A phenylalanine set in a strand, near a loop crowded with aspartates, is the most distinctive residue of the site examined here. The site belongs to the indolethylamine N-methyltransferase L homeolog, a tetrapod protein, and the binder was a nanobody of 118 residues. Everything said here about structures and binding comes from computed predictions, and none of it was measured.

Target sequence: MYQSMFDPKTYLASFCSFGKGRDRILNFRLQKCFETFGPGGVGGDTLIDIGSGPSIYQLASACESFRNIIATDFTDCNRQEFQKWLNNEPGSFDWSELLQAVCNLEGNRENWREKEDKLRATIKKVLKCDVTKSNPLHPEILPKADCLISALCLEVACKDIDAYKDAVRNITTLLKPGGHLVAIGVFGDSFYKVGKQTFFCLPLDEETVRNTVINAGYTIKELEVFPIDDASLYGDLTDCCANFFLVAKKNLT

Starting nanobody: EVQLVESGGGLVQAGGSLRLSCAASGSTFRSVLMRWYRQAPGKQRELVASINRHNITIYVDSVKGRFTISRDNAENTLYLQMNSLKPEDTAVYYCWDRRGGFGFVDYWGQGTQVTVSS

Backbone model:
């Protein structure tokens, strides 16, 4: 009997859809992405998304400031769901509401379809990524990127704090000196539910995240914390204490 | 079945300190997430601080650096150390405790009044 533990569609419906109780969290993430890639001026030639999973929301503002986006994930099922959307295949997840919210936030009067077309055109590759490897994209060797974004990847990929420190060091090898790391993460989250399945999450605190990033050779430009102040924001799906949004610049040396 | 009893509230001058306690009663204590909330008259209840079973803490900006949340698993007690109190901290403070298992069950305390005079 062959059985998939992780269902990408159920994940997206639970965590990436408006009207499910997560609206304030989604809006926090989208606002911070817009601020960073728009007025914040983080841009360049290439952005690599570390651990995209099946989701695209973290890229919606970034596609306006980078010529090339490389999406990556560890699992076949996530890359297949992502590629399904990228190819505009029947049954792919409906991002229209979220993409319209991004258009409204940016002040763009164009509809979500134009944003989706731009995003699809900007994503050039979908690669396997293993943050536990010294080259996370092995066997691929790419020119160093101008930016890395990682949304809710390292907390689920790392079994302990030492693995987390190693993963941050490993992904940093993909980034140019002076380039930016953008991280969307959670504090205090020890599990998350997708359908009937419960998955591990590494509980991180702010001190650990700050120290790990600094010790990997970054200057932290911003770390904003969104406390989970209402049980209905996640219900039974997680035990998360807060969301965070981090912008850091890789030191020149 | 779990009861939460807050104590340690009272009247204090601005700049002063108070320590709130929240004692859990009932069965074996095992909290996934604990929080302090507060509600000033005519205001909505707002988060103050959270602590989980791994002792990871979160504070809202208005109390960060002044308040410290902690827990004692052996005594099934949640604490809030409040330093450098301001009149704006005047509120009823509530303990909240989420217990795990098959689904979550959330418990509220009755609240304790904190009044900070200027």
């Amino acid at each position: 009997m062959y059985q998939s533990m992780f269902d990408p569609k159920t994940y997206l419906a639970s965590f990436c859809s408006f009207g499910k109780g997560r609206d304030r969290i989604l809006n926090f993430r989208l606002q911070k992405c817009f601020e960073t890639f728009g007025p914040g001026g983080v841009g360049g030639d290439t952005l690599i998304d570390i651990g995209s999973g099946p989701s695209i929301y973290q890229l919606a503002s970034a596609c306006e400031s980078f010529r090339n986006i490389i999406a990556t994930d560890f699992t076949d099922c996530n890359r297949q769901e992502f590629q399904k959307w990228l190819n505009n295949e029947p049954g792919s997840f409906d991002w229209s509401e979220l993409l319209q919210a991004v258009c409204n936030l940016e002040g763009n009067r164009e509809n979500w379809r134009e944003k989706e077309d731009k995003l699809r055109a900007t994503i050039k590759k979908v690669l396997k990524c293993d943050v536990t490897k010294s080259n996370p994209l092995h066997p691929e060797i790419l020119p160093k990127a101008d930016c890395l974004i990682s949304a809710l990847c390292l907390e689920v990929a790392c079994k302990d704090i030492d693995a987390y420190k190693d993963a941050v060091r490993n992904i940093t090898t993909l980034l140019k000196p002076g380039g930016h790391l953008v991280a969307i993460g959670v504090f205090g989250d020890s599990f998350y539910k997708v359908g009937k399945q419960t998955f591990f999450c590494l509980p991180l605190d702010e001190e650990t995240v700050r120290n790990t990033v600094i010790n990997a050779g970054y200057t932290i430009k911003e770390l904003e914390v969104f406390p989970i102040d209402d049980a209905s924001l996640y219900g039974d799906l997680t035990d998360c204490c807060a969301n965070f949004f981090l912008v850091a610049k890789k030191n020149l040396t | 079945e779990v009861q939460l009893v807050e104590s340690g509230g009272g009247l204090v001058q601005a700049g002063g300190s108070l320590r709130l306690s929240c004692a859990a009663s009932g069965s074996t204590f095992r909290s996934v997430l604990m929080r302090w909330y507060r509600q000033a008259p005519g205001k909505q209840r707002e988060l103050v601080a959270s602590i989980n079973r791994h002792n990871i803490t979160i504070y809202v900006d208005s109390v960060k650096g002044r308040f410290t949340i902690s827990r004692d698993n052996a005594e099934n007690t949640l604490y809030l150390q409040m330093n450098s109190l301001k009149p704006e901290d005047t509120a009823v403070y509530y303990c909240w405790d989420r217990r795990g298992g098959f689904g979550f069950v959330d418990y509220w305390g009755q609240g304790t009044q904190v009044t900070v005079s200027s």

Numbering runs sequentially along each chain, without an antibody scheme. Residues numbered 187 and above are the target's, and lower numbers are the nanobody's.

In the starting model, CDR2 lay against target residues including F187, G188, P203 and C241. CDR1 and the framework met the acidic loop at I228 and D229, while CDR3 reached the phenylalanine, F191, along with G235 and D236. Each mutant carried one edit and was compared with the parent, the best design up to that point.

## Tryptophan at position 58

The edit I to W at position 58 was predicted to be severely damaging. In the parent, this CDR2 isoleucine packed against the target's F187, P227, C241 and A242, a largely nonpolar patch. The mutant could not be placed reliably on the target, perhaps because the indole ring was too large for the space.

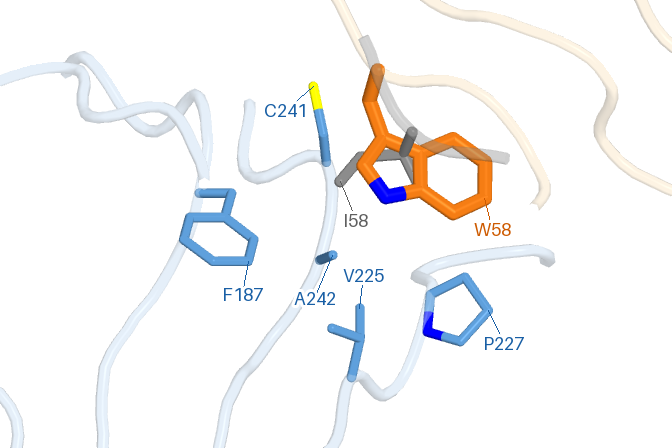
I to W at position 58 beside target F187, P227, C241 and A242, with the old side chain gray, the new one orange and the target's residues blue. Throughout, dashed lines are the polar contacts of just the one model drawn; the text counts only contacts that most of the models share.

## Tyrosine at position 104

Changing F to Y at position 104 gave a mutant that ranked far lower. The CDR3 phenylalanine had rested on the target's F191 and D236. Tyrosine adds only a hydroxyl, yet the pose became uncertain, suggesting little tolerance for a longer, more polar ring.

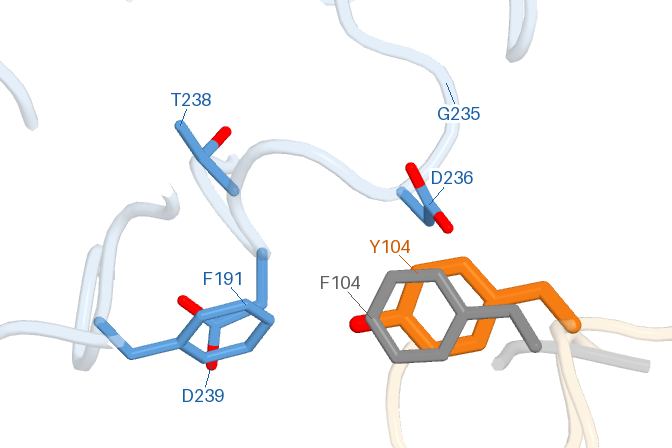
F to Y at position 104, near target F191 and D236.

## Glutamate at position 102

The edit F to E at position 102 was predicted to be advantageous, and the mutant became the parent. Neither residue kept a consistent contact with the target, and the salt bridge from the nanobody's K64 to E206 disappeared, so the contacts did not explain the gain. Replacing an unused hydrophobic ring with a soluble side chain may have suited CDR3 itself.

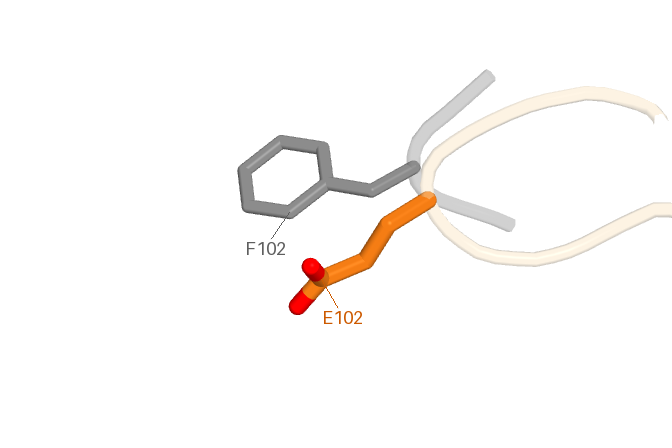
F to E at position 102, with no target residue near enough to be drawn.

## Tryptophan at position 104

With F to W at position 104, the nanobody was predicted to bind much more weakly. Tryptophan kept the packing on F191 and D236 and extended it to T238 and D239, while the K64 salt bridge returned. The added neighbours were polar, and probably offered a large ring little in return for accommodating it.

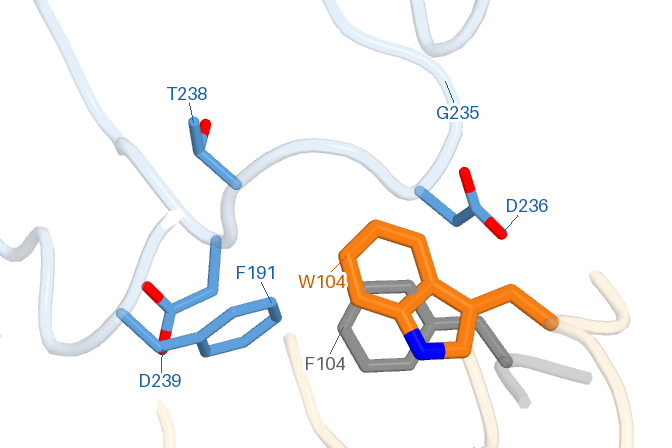
F to W at position 104, among target F191, D236, T238 and D239.

## Methionine at position 54

The mutant with H to M at position 54 ranked far below the parent. The CDR2 histidine had lain against the target's P203, and with methionine no dependable pose emerged. A flat ring may sit on proline better than a flexible chain does.

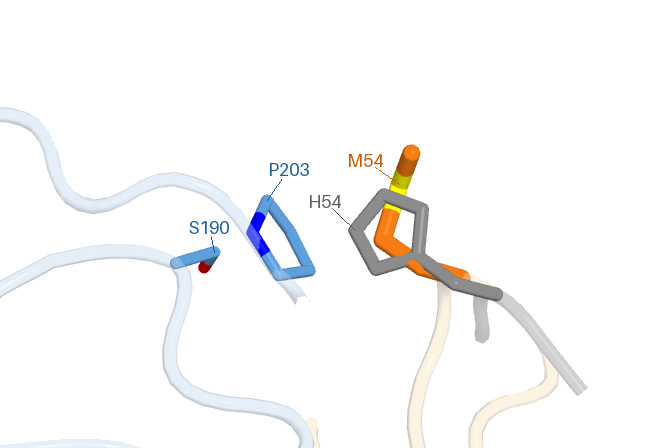
H to M at position 54, beside target S190 and P203.

## Threonine at position 103

The edit G to T at position 103 was expected to help, and it was carried forward alongside E102. Glycine had made no lasting contact, and threonine only grazed the target's D236. However, the backbone of the neighbouring E102 gained a hydrogen bond to K193, and K64 again paired with E206. Threonine restricts the backbone far more than glycine, so it may have steadied CDR3 in a useful shape.

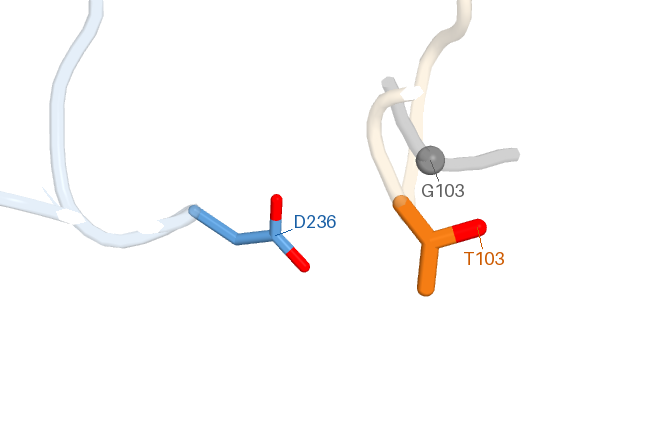
G to T at position 103, next to target D236.

## Tryptophan at position 104, alongside T103

Repeated in the new parent, F to W at position 104 again ranked far lower. Here F104 not only packed on F191 and D236 but also made a backbone hydrogen bond to D236. Tryptophan spread onto T238 and D239 as before, and the framework's Y37 gained packing on D229, but that hydrogen bond was lost, as was the one from E102 to K193. The larger ring appeared to disturb the seating of the loop.

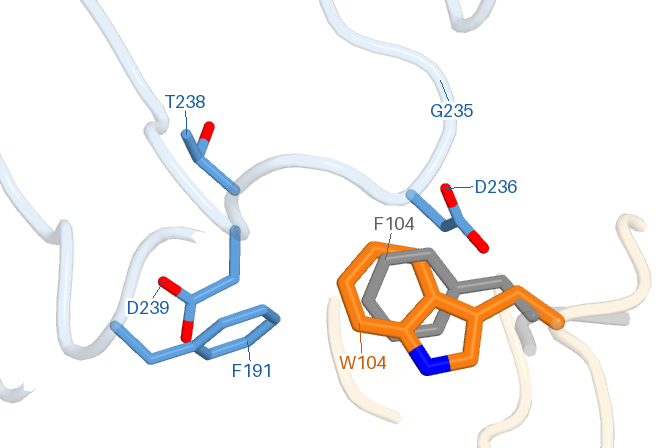
F to W at position 104 in the T103 parent, with target F191, D236, T238 and D239.

## Tyrosine at position 33

The edit L to Y at position 33 was expected to hurt considerably. The CDR1 leucine had only brushed the target's C241. Tyrosine packed on D239, C240 and C241 and hydrogen-bonded to the backbone of both cysteines, and the nanobody's W96 gained packing on A231. These richer contacts did not account for the decline, although fitting the ring may have carried a cost in strain.

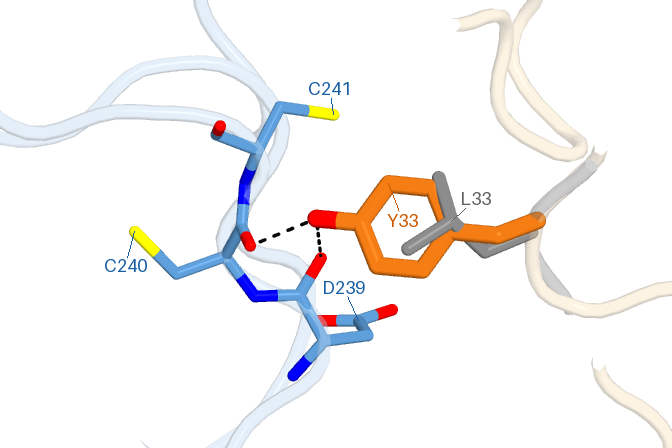
L to Y at position 33, facing target D239, C240 and C241.

## Glutamate at position 35

A much lower rank followed the edit R to E at position 35. The CDR1 arginine had hydrogen-bonded to the backbone of the target's I228, whereas glutamate scarcely reached that residue. Glutamate cannot donate a hydrogen bond to a backbone carbonyl, and its charge near D229 and D230 was probably a further penalty.

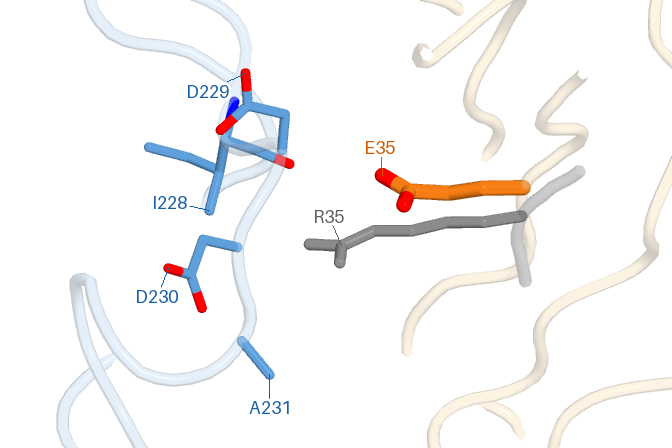
R to E at position 35, beside target I228, D229, D230 and A231.

## Tyrosine at position 96

The edit W to Y at position 96 was predicted to be tolerated, with about the same rank, and the parent was retained. Both rings made only glancing contact with the target's A231, so this CDR3 position seemed to accept either aromatic.

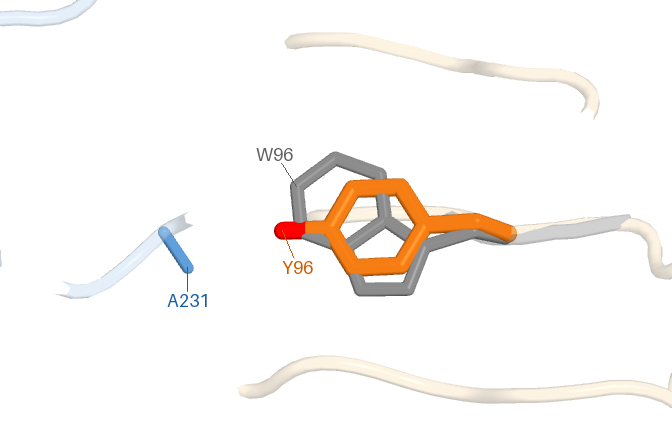
W to Y at position 96, near target A231.

## Tyrosine at position 104, alongside T103

In this background too, F to Y at position 104 was predicted to weaken binding greatly. This time the mutant could be placed, and tyrosine still packed on F191 and D236, but the backbone hydrogen bond to D236 was gone. As with tryptophan, a ring larger than phenylalanine's seemed to fit less well.

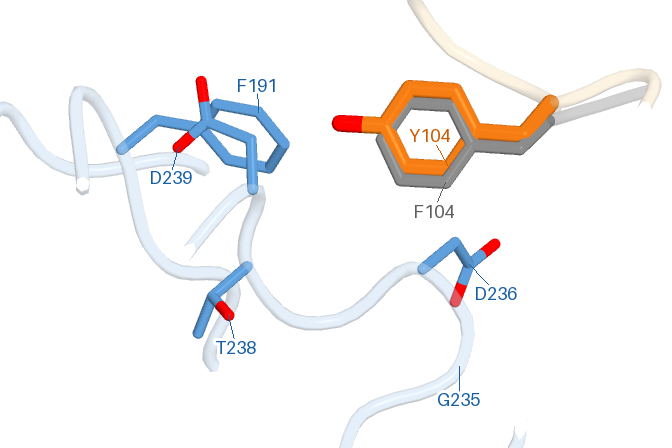
F to Y at position 104 in the T103 parent, with target F191 and D236.

## Histidine at position 104

The edit F to H at position 104 was also predicted to be highly damaging. The parent's packing on F191 and D236 and its backbone hydrogen bond gave way to an unreliable pose. Histidine is smaller than phenylalanine, so bulk could not be the whole explanation. All three replacements brought polar atoms into the ring system, and the site appeared to prefer a purely nonpolar ring of phenylalanine's size.

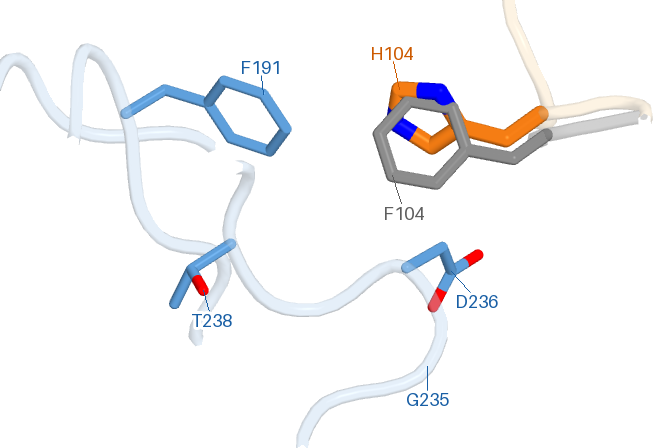
F to H at position 104, close to target F191 and D236.

## Arginine at position 106

Exchanging D to R at position 106 placed the mutant far below the parent. The CDR3 aspartate had made only slight contact with the target's A231, and with arginine the complex could not be modelled with confidence. So small a contact did not explain the loss. The aspartate may have supported the shape of CDR3, and a positive charge was evidently no sure benefit near this acidic loop.

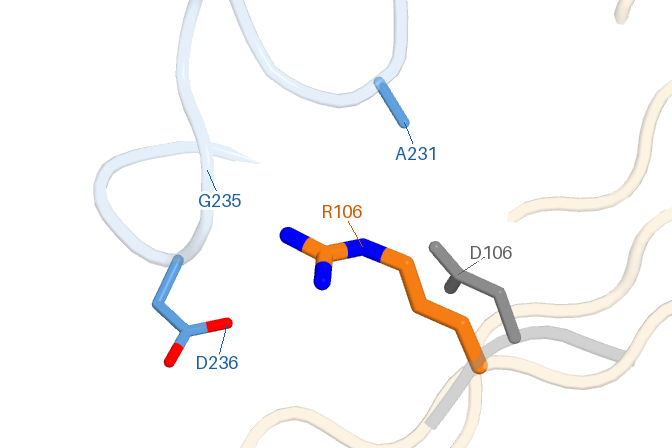
D to R at position 106, near target A231, G235 and D236.

## Tryptophan at position 35

The mutant with R to W at position 35 was predicted to bind far more weakly. Tryptophan preserved the hydrogen bond to the I228 backbone and added packing on A231. Elsewhere, V32 met D239, H54 met S190, and R98 bonded to the backbone of T238. In exchange, E102 lost its bond to K193, and F104 lost both its packing on F191 and its bond to D236. The ring apparently shifted the interface at the expense of CDR3, and, like glutamate, it removed a positive charge beside the acidic loop.

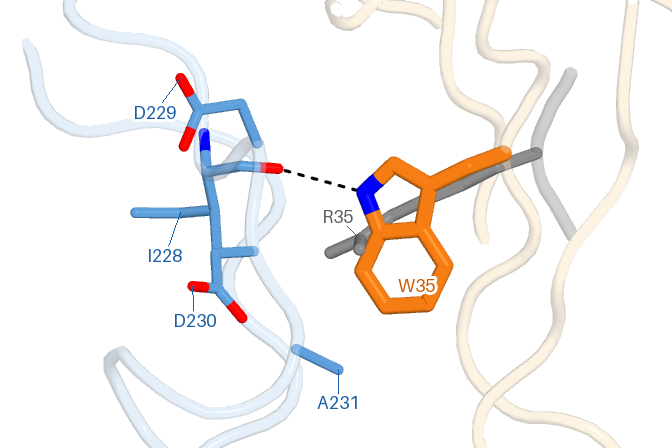
R to W at position 35, against target I228, D229, D230 and A231.

## Leucine at position 58

Even the conservative edit I to L at position 58 ranked far lower. Isoleucine's fit against F187, P227, C241 and A242 was replaced by an uncertain pose. Leucine has the same volume but branches further from the backbone, so this result and the tryptophan one together suggested a patch that selects for shape as well as hydrophobicity.

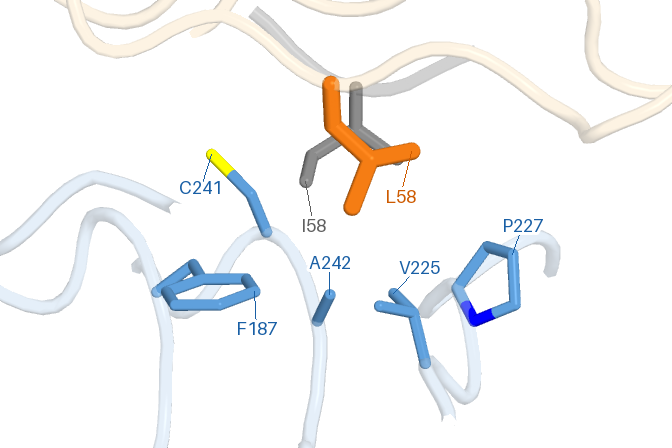
I to L at position 58, with target F187, P227, C241 and A242.

## Proline at position 52

The edit N to P at position 52 was expected to hurt badly. The CDR2 asparagine had hydrogen-bonded to the backbone of the target's G188 and packed on C241, and the mutant had no trustworthy pose. Proline cannot donate a hydrogen bond and may also have distorted CDR2.

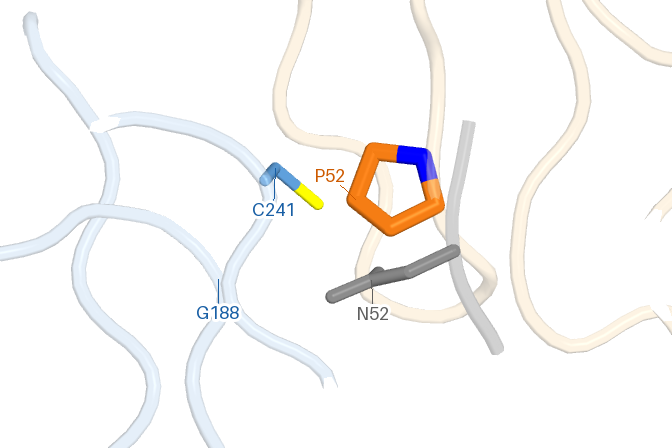
N to P at position 52, beside target G188 and C241.

## Glutamate at position 33

With L to E at position 33, the nanobody was predicted to bind much more tightly, and the edit was kept. Like leucine, glutamate only brushed C241, so its own contact did not explain the gain. Around it, R35 added a hydrogen bond to the D229 backbone, W96 packed on A231 and T103 settled onto D236, while R98 lost its bond to the G235 backbone. Glutamate, slimmer than the tyrosine tried earlier, may have helped to orient the nearby R35 without crowding the target.

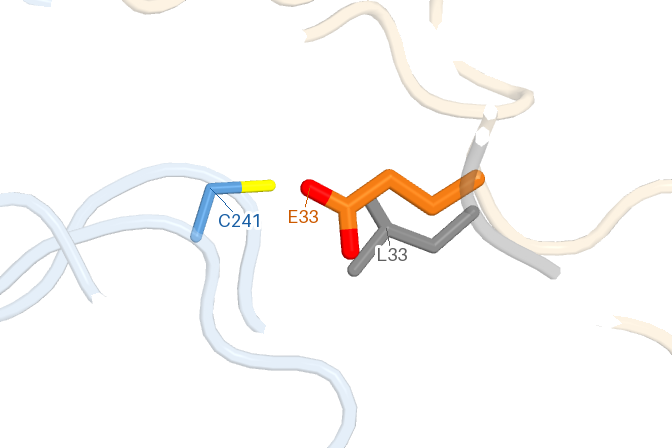
L to E at position 33, near target C241.

## The resulting design

The best design combined E33, E102 and T103. It ranked far higher than the starting nanobody, and its interface was predicted with confidence.

Final nanobody: EVQLVESGGGLVQAGGSLRLSCAASGSTFRSVEMRWYRQAPGKQRELVASINRHNITIYVDSVKGRFTISRDNAENTLYLQMNSLKPEDTAVYYCWDRRGGETFVDYWGQGTQVTVSS

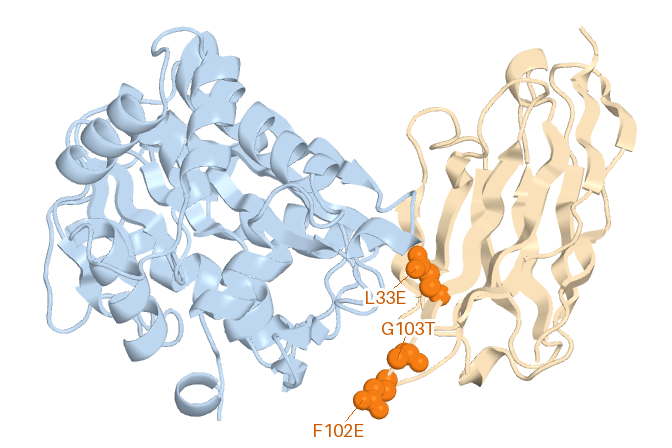
The whole final complex, with the target pale blue, the nanobody pale orange and the side chains that differ from the start as orange spheres.

The predictions favored a few closely fitted side chains: isoleucine at 58 on the patch around F187, phenylalanine at 104 on F191 and D236, histidine at 54 on P203, and asparagine at 52 bonding to the G188 backbone. At 35 they favored arginine, a positively charged donor for the backbone of I228 and D229. The contacts of Y37 and L47 with D229, I56 with the stretch from P203 to D205, R53 with D239 and K64 with E206 completed the modelled interface, but were not tested by edits.

The predicted gains came from positions that had made little contact, with glutamate preferred at 33 and 102 and threonine at 103, while 96 accepted tryptophan or tyrosine. The predictions argued against altering the closely fitted residues, even conservatively, against reversing the charge at 35 or 106, and against placing large rings at 33, 35 or 104 for the sake of extra contacts.